Side-chain edits in a minibinder against ribosome-binding factor A

The starting design is a helical minibinder of 94 residues, modelled against ribosome-binding factor A from Chlorobium limicola.

Starting design: QLRNIFRTTRFIRELLKEPASAQRLRLMKYALAIIIYFFLKVKKGAKPGEKKHIEAIDRNIKLLKKELQKKGPPDDEEVRRVVDGIYANARALQ

Target: MSIRTEKVASLLQQELGAILEKELPRSSALSTVVDVKVTADLGIARIYVSVIGTEEQRTAIMAWLHDETKYLRKLLSAKIRHHFRRIPEIEFFEDRIYERASRIEQLLREVRKAPEQHD

The predicted pose of the binder on its target:
């Protein structure tokens, strides 16, 4: 992903995070925008959301995001339209980032290089 | 994104208000994965003047990981202590 698309993705992640915190139906689940990937032509932004909660909560939250996509894009557009001529279409995907936690832990372990094991 | 670290540490603090259970522990482990994910992004973009706080967050993440992976129930006071350390040092980076 280029530097330009990375900057766009970062802005979208920040703004959508704030929008979702305000707009999501209240629940005990934690919903997090964990990544945004934008196509090279800036036409589509793929929004990856992790939900920590019950399976019912996860299903309900992802369904709400899909049902409210146009509304959420409208709110996003209102916040960032002065930065862009054309706002990307948005698509929401579930990312169960916690299923990838073992890879993150492996990376941390490799950086540490722990021949000494003091806890 | 520091905001997601703040939200996730708060989520763990709320979980600590619940009785210990296998589900509570599983959710804390998931939350730790979120913290690690965003911490790696913060660390990658860190400035030299932020090194002290980055190292403190790293230490507390490792302590939290150890506590959540031990056999038997985690010590809730230790979990609270290390989570508060992550939060405080993340605030210092803001």
């Amino acid at each position: 992903m280029s530097i330009r698309t990375e900057k766009v993705a970062s802005l979208l992640q920040q703004e959508l995070g704030a929008i979702l915190e305000k707009e999501l139906p209240r629940s005990s689940a934690l919903s997090t925008v964990v990544d945004v990937k934008v196509t090279a032509d800036l036409g589509i932004a793929r929004i990856y959301v992790s939900v920590i909660g019950t399976e019912e909560q996860r299903t309900a939250i992802m369904a709400w995001l899909h049902d409210e996509t146009k509304y959420l894009r409208k709110l996003l557009s209102a916040k960032i339209r002065h930065h862009f001529r054309r706002i990307p279409e948005i698509e929401f995907f579930e990312d169960r980032i916690y299923e990838r936690a073992s890879r993150i832990e492996q990376l941390l372990r490799e950086v540490r290089k722990a021949p000494e094991q003091h806890d | 994104q520091l905001r997601n670290i703040f939200r996730t540490t708060r989520f763990i603090r709320e979980l600590l208000k619940e009785p210990a259970s296998a589900q509570r522990l599983r959710l804390m482990k998931y939350a730790l994965a979120i913290i690690i994910y965003f911490f790696l992004k913060v660390k990658k973009g860190a400035k030299p003047g932020e090194k002290k706080h980055i190292e403190a967050i790293d230490r507390n993440i490792k302590l939290l990981k150890k506590e959540l992976q031990k056999k038997g129930p985690p010590d809730d006071e230790e979990v609270r202590r290390v989570v508060d350390g992550i939060y405080a040092n993340a605030r210092a980076l803001q």

The binder's first helix lies against target A18, E21, L30, T32 and I52. Its second helix spans the target's strands, at T32, V34 and I52, and the helical stretch from Y98 to L108. Its third helix brings two lysines near target R109 and R112. All structures and binding effects described here come from computation, not from experiment. Each mutant is built on and compared with the reference, the best design so far, which is initially the starting design.

The first mutant combines R3->K, A31->I and F38->W. Binder R3 forms a salt bridge with target E21, A31 grazes target I52, and F38 rests on target T32 and V34. Predicted binding is far weaker. No reliable pose emerges, so the new contacts are unknown, though larger side chains at 31 and 38 may crowd the target's strands.

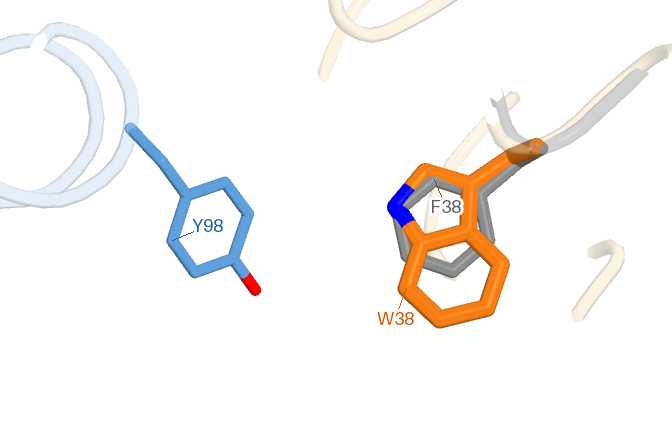
F38->W near target Y98, with the old binder laid onto the new pose, the old side chain in gray, the new in orange and target residues in blue. In every panel, a dashed line is a polar contact in that particular model; a bond that most other predictions lack is treated as absent in the text.

Next come R3->A, Q23->N and D58->V. Binder R3 meets target A18 as well as E21, Q23 brushes target T54, and D58 has no lasting partner. This mutant comes out far behind in the prediction. A3 and N23 make no steady contact, V58 reaches target A114, and the binder shifts, bringing its R26 near target R58. That repulsion and the disturbed first helix may both contribute.

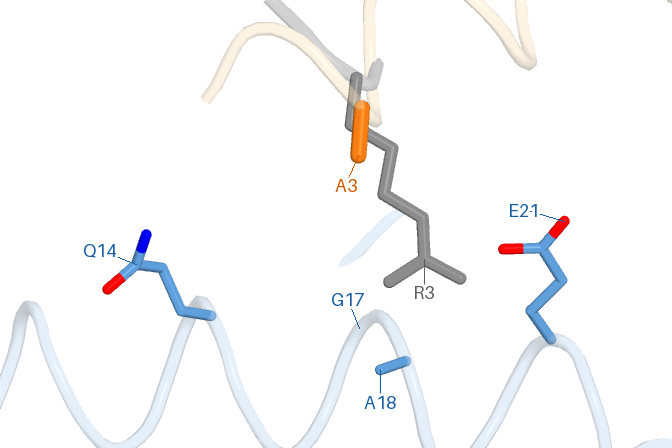
R3->A beside target Q14, G17, A18 and E21.

Another mutant carries Q1->T, T8->Y, A31->F and Q69->R. Binder T8 sits on target L30, while Q1, A31 and Q69 lightly touch target Q13, I52 and E105, respectively. The set is computed to be highly unfavorable, and the starting design remains the reference. The binder cannot be placed with confidence; one possibility is that the rings do not fit where small residues sat.

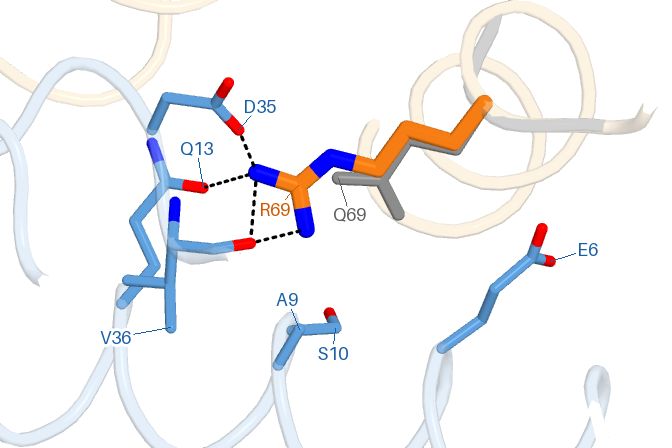
Q69->R, with the old binder laid onto the new pose, and target E6, A9, S10, Q13, D35 and V36.

The edits Q1->M, I36->A, D58->A and K62->L follow. Binder I36 leans on target E105 and K62 lies near the like-charged target R112, while Q1 and D58 make little or no contact. Predicted binding is stronger, and this mutant becomes the reference. In a shifted pose, L62 packs against target V111 and R112, while M1, A36 and A58 only skim the target. Trading charge repulsion for nonpolar packing is a likely reason, although no edit is isolated.

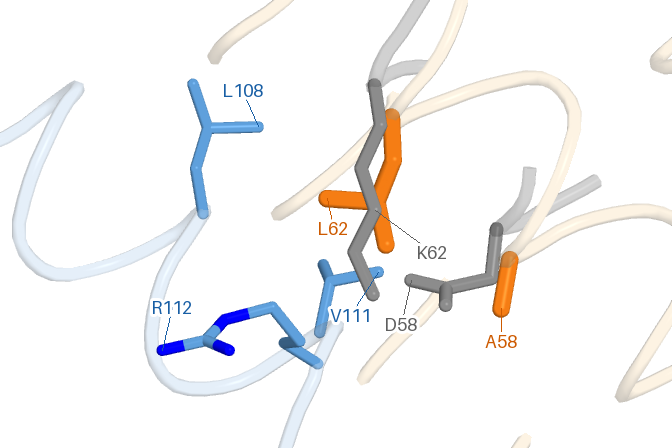
K62->L and D58->A with target L108, V111 and R112.

Of R10->K, R26->L and Y37->M, the first two alter residues with little or no target contact. Binder Y37 hydrogen-bonds to the backbone of target V34 and touches target Y98 and L107. The prediction is essentially unchanged, so the reference stays. M37 still packs against target V34 and Y98, and binder K41 picks up a bond to the V34 backbone, perhaps compensating for the lost hydroxyl.

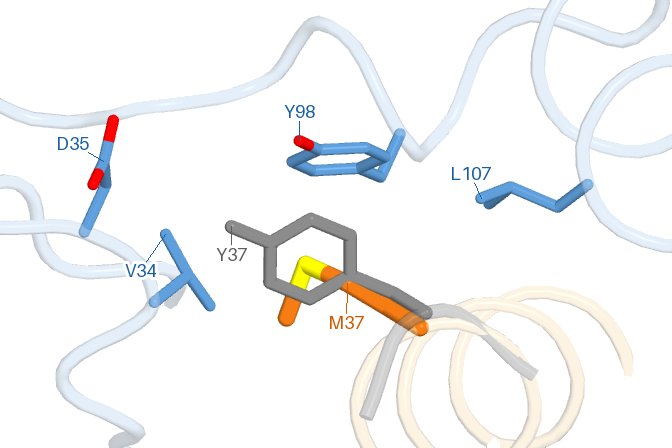
Y37->M among target V34, D35, Y98 and L107.

The next mutant has R3->F, L40->A and K65->E. Binder R3 and K65 form salt bridges with target E21 and E105, and L40 covers target E110 and V111. It comes out behind in the prediction. E65 pairs with target R112, but F3 hardly reaches the target and A40 loses contact. The new charge pair apparently cannot repay the lost packing and salt bridges.

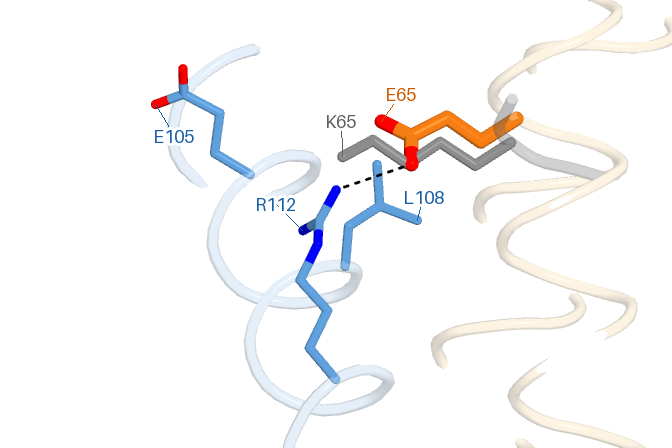
K65->E with target E105, L108 and R112.

R3->S, Y30->T, Y37->V and L62->F all alter contact residues. Binder Y30 bonds to target S50 and lies against V51, I52, Y98 and E99, while R3, Y37 and L62 hold the contacts already described. Predicted binding is about the same, and the edits are not kept. S3 lets go, but T30 retains target I52, V37 retains target Y98 and L107, and F62 retains target R112. This suggests that packing matters more here than the lost polar bonds.

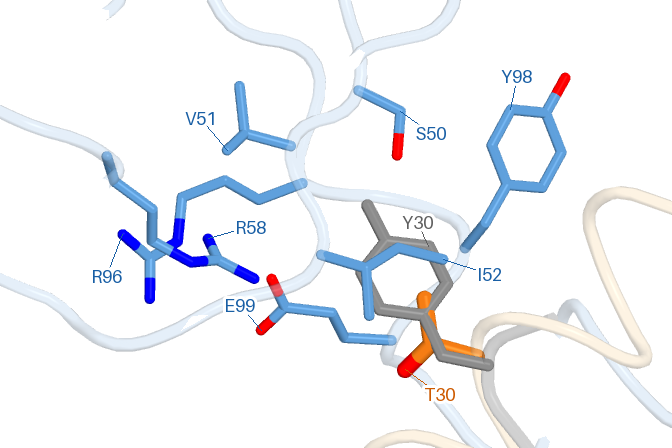
Y30->T with target S50, V51, I52, Y98 and E99.

Then come R7->N, L27->F and E55->N. Binder R7 pairs with target E21, rests on L30 and bonds to the S31 backbone; binder L27 lies on target I52 and G53; and binder E55 has no steady partner. The combination is computed to be favorable and becomes the reference. N7 makes only glancing contact, N55 makes none, and F27 keeps the leucine's partners. The ring may cover that patch better, but the contacts do not clearly explain the gain.

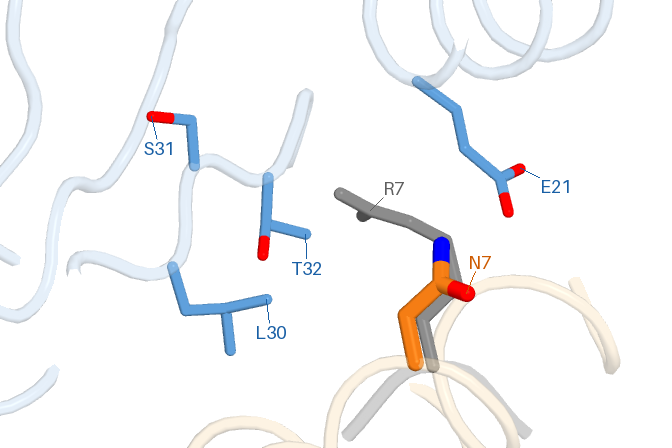
R7->N beside target E21, L30, S31 and T32.

A further mutant makes Y30->F, I34->W, Y37->M and K43->Y. Binder Y30 lies on target I52, Y98 and E99, I34 loosely faces the target's strands, and Y37 and K43 bond to the backbones of target V34 and K113. Predicted binding is weaker. Yet W34 spreads across the strands and bonds to target S50, and Y43 reaches target A114, Q117 and H118. Meanwhile M37 lacks the backbone bond, and binder N4, F11 and A33 each lose a contact. The added bulk may displace neighboring parts of the interface.

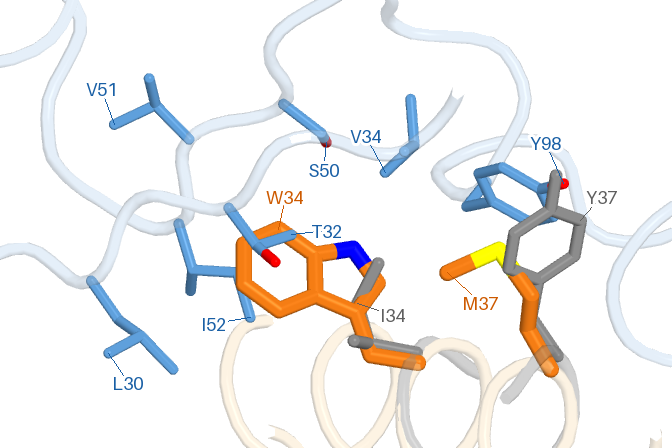
I34->W and Y37->M with target L30, T32, V34, S50, I52 and Y98.

F27->L, L62->K and G85->E are tried together. Binder F27 covers target I52 and G53, L62 covers target V111 and R112, and G85 has no steady contact. The edits are computed to be unfavorable. L27 keeps only target I52, E85 finds no partner, and K62 loses target V111 while gaining a salt bridge to target E116. Reduced nonpolar packing at 27 and 62 is a plausible cause.

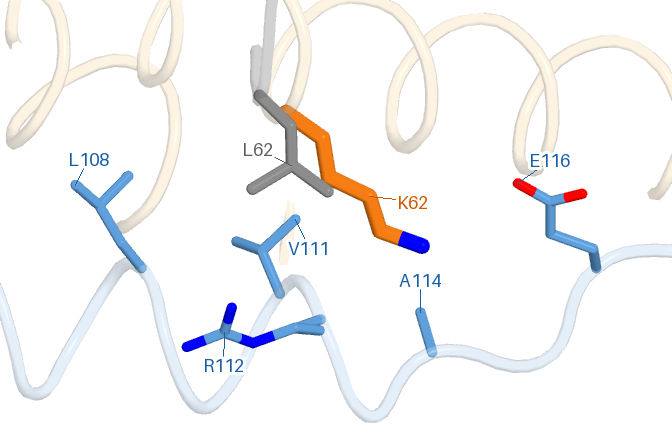
L62->K near target V111, R112 and E116.

With N4->H, T8->Y and Q69->R, the replaced residues rest on target T32, rest on target L30, and brush target E105 and L108, respectively. The mutant falls far behind in the prediction. H4 keeps target T32, Y8 bonds to it and reaches target I52, and R69 pairs with target E105. These contacts do not explain the drop, though binder F11, Y37 and K43 each lose an interaction. T8->Y and Q69->R appear together in both poor mutants that contain them, so their effects cannot be separated.

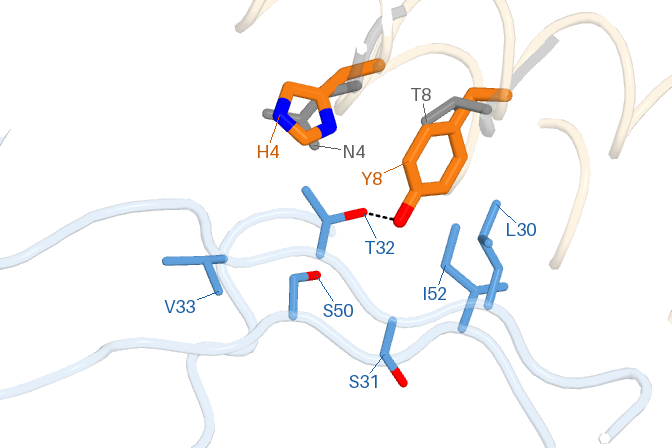
T8->Y and N4->H with target L30, T32 and I52.

Another set is R3->H, F27->W, A33->V and Y37->H. In the reference, R3 pairs with target E21, F27 covers target I52 and G53, A33 touches target Y98, and Y37 bonds to target V34. The prediction is about level, and the reference stands. H3 and H37 hydrogen-bond to the old partners, W27 adds target T54, and V33 adds target I97 and I104. The replacements seem to do much the same jobs.

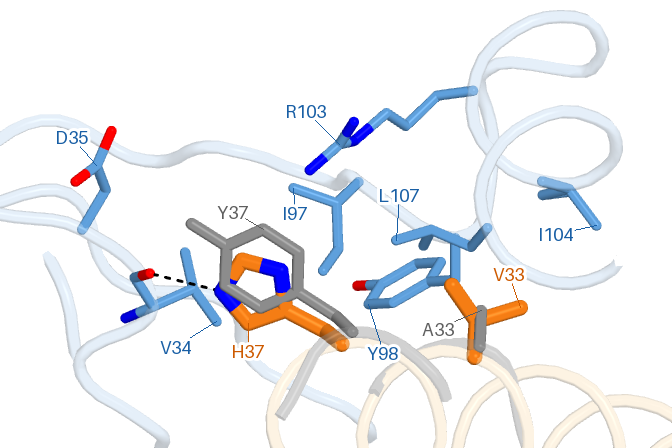
Y37->H and A33->V with target V34, I97, Y98, I104 and L107.

K43->R, K51->M and K65->A come next. Binder K43 bonds to the backbone of target K113, K51 has no steady partner, and K65 lies on target L108. Predicted binding is slightly stronger, making this the reference. R43 bonds to the backbones of target E110, V111 and K113, M51 meets target P115, and A65 keeps target L108. Arginine's several hydrogen-bond donors and the added nonpolar contact may share the small gain.

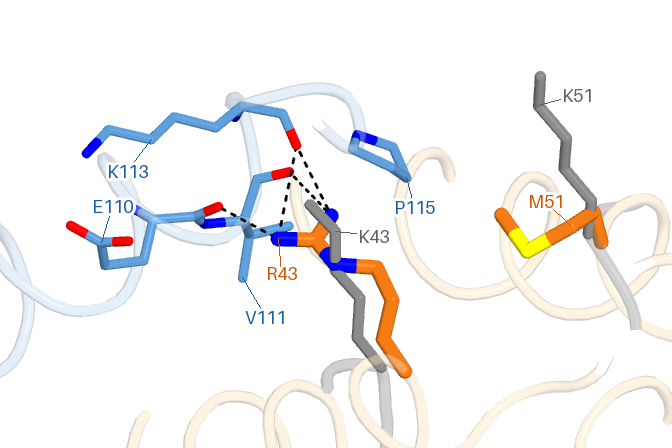
K43->R and K51->M with target E110, V111, K113 and P115.

Y30->Q, Y37->H and R43->K each replace a hydrogen-bonding residue. Binder Y30 now bonds to target S50 and the D95 backbone, Y37 to target V34, and R43 to the backbone stretch just described. Predicted binding barely moves, and the reference is retained. Q30 bonds to target R58, H37 to target V34 and Y98, and K43 to target K113 alone. New bonds may offset the lost ones.

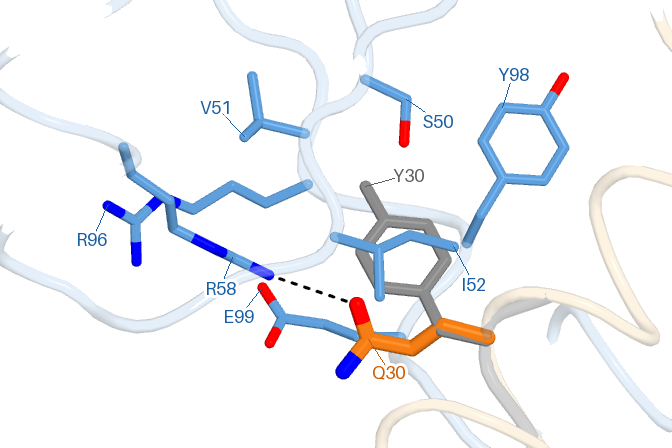
Y30->Q with target S50, I52, R58, Y98 and E99.

The best design overall is therefore the one carrying Q1->M, R7->N, L27->F, I36->A, K43->R, K51->M, E55->N, D58->A, K62->L and K65->A. Its interface is modelled with confidence, and its predicted binding is far stronger than that of the start.

Best design: MLRNIFNTTRFIRELLKEPASAQRLRFMKYALAIIAYFFLKVRKGAKPGEMKHINAIARNILLLAKELQKKGPPDDEEVRRVVDGIYANARALQ

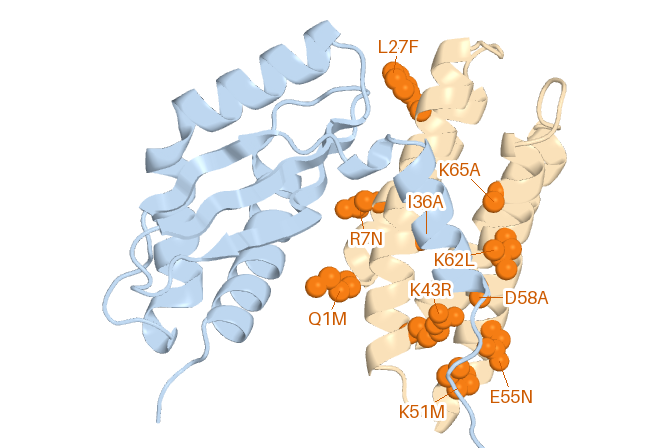
The whole complex, with the target in pale blue, the binder in pale orange and side chains that differ from the start as orange spheres.

The predictions favor a binder that covers two largely nonpolar surfaces. On the target's strands around L30, T32, V34 and I52, binder T8, F11, F27 and F38 supply packing, with an aromatic ring apparently preferred at 27. Along target L108 to P115, the favored design has nonpolar residues at binder 39, 40, 51, 61 and 62, and a donor for backbone hydrogen bonds at 43. Binder Y30 and Y37 bridge the two surfaces, but these positions, like position 3, accept several replacements. Because edits always come in groups, the cautions are tentative: the predictions disfavor added bulk at binder 8, 31, 34 and 38, arginine at 69, alanine at 40, and lysine at 62 beside target R112.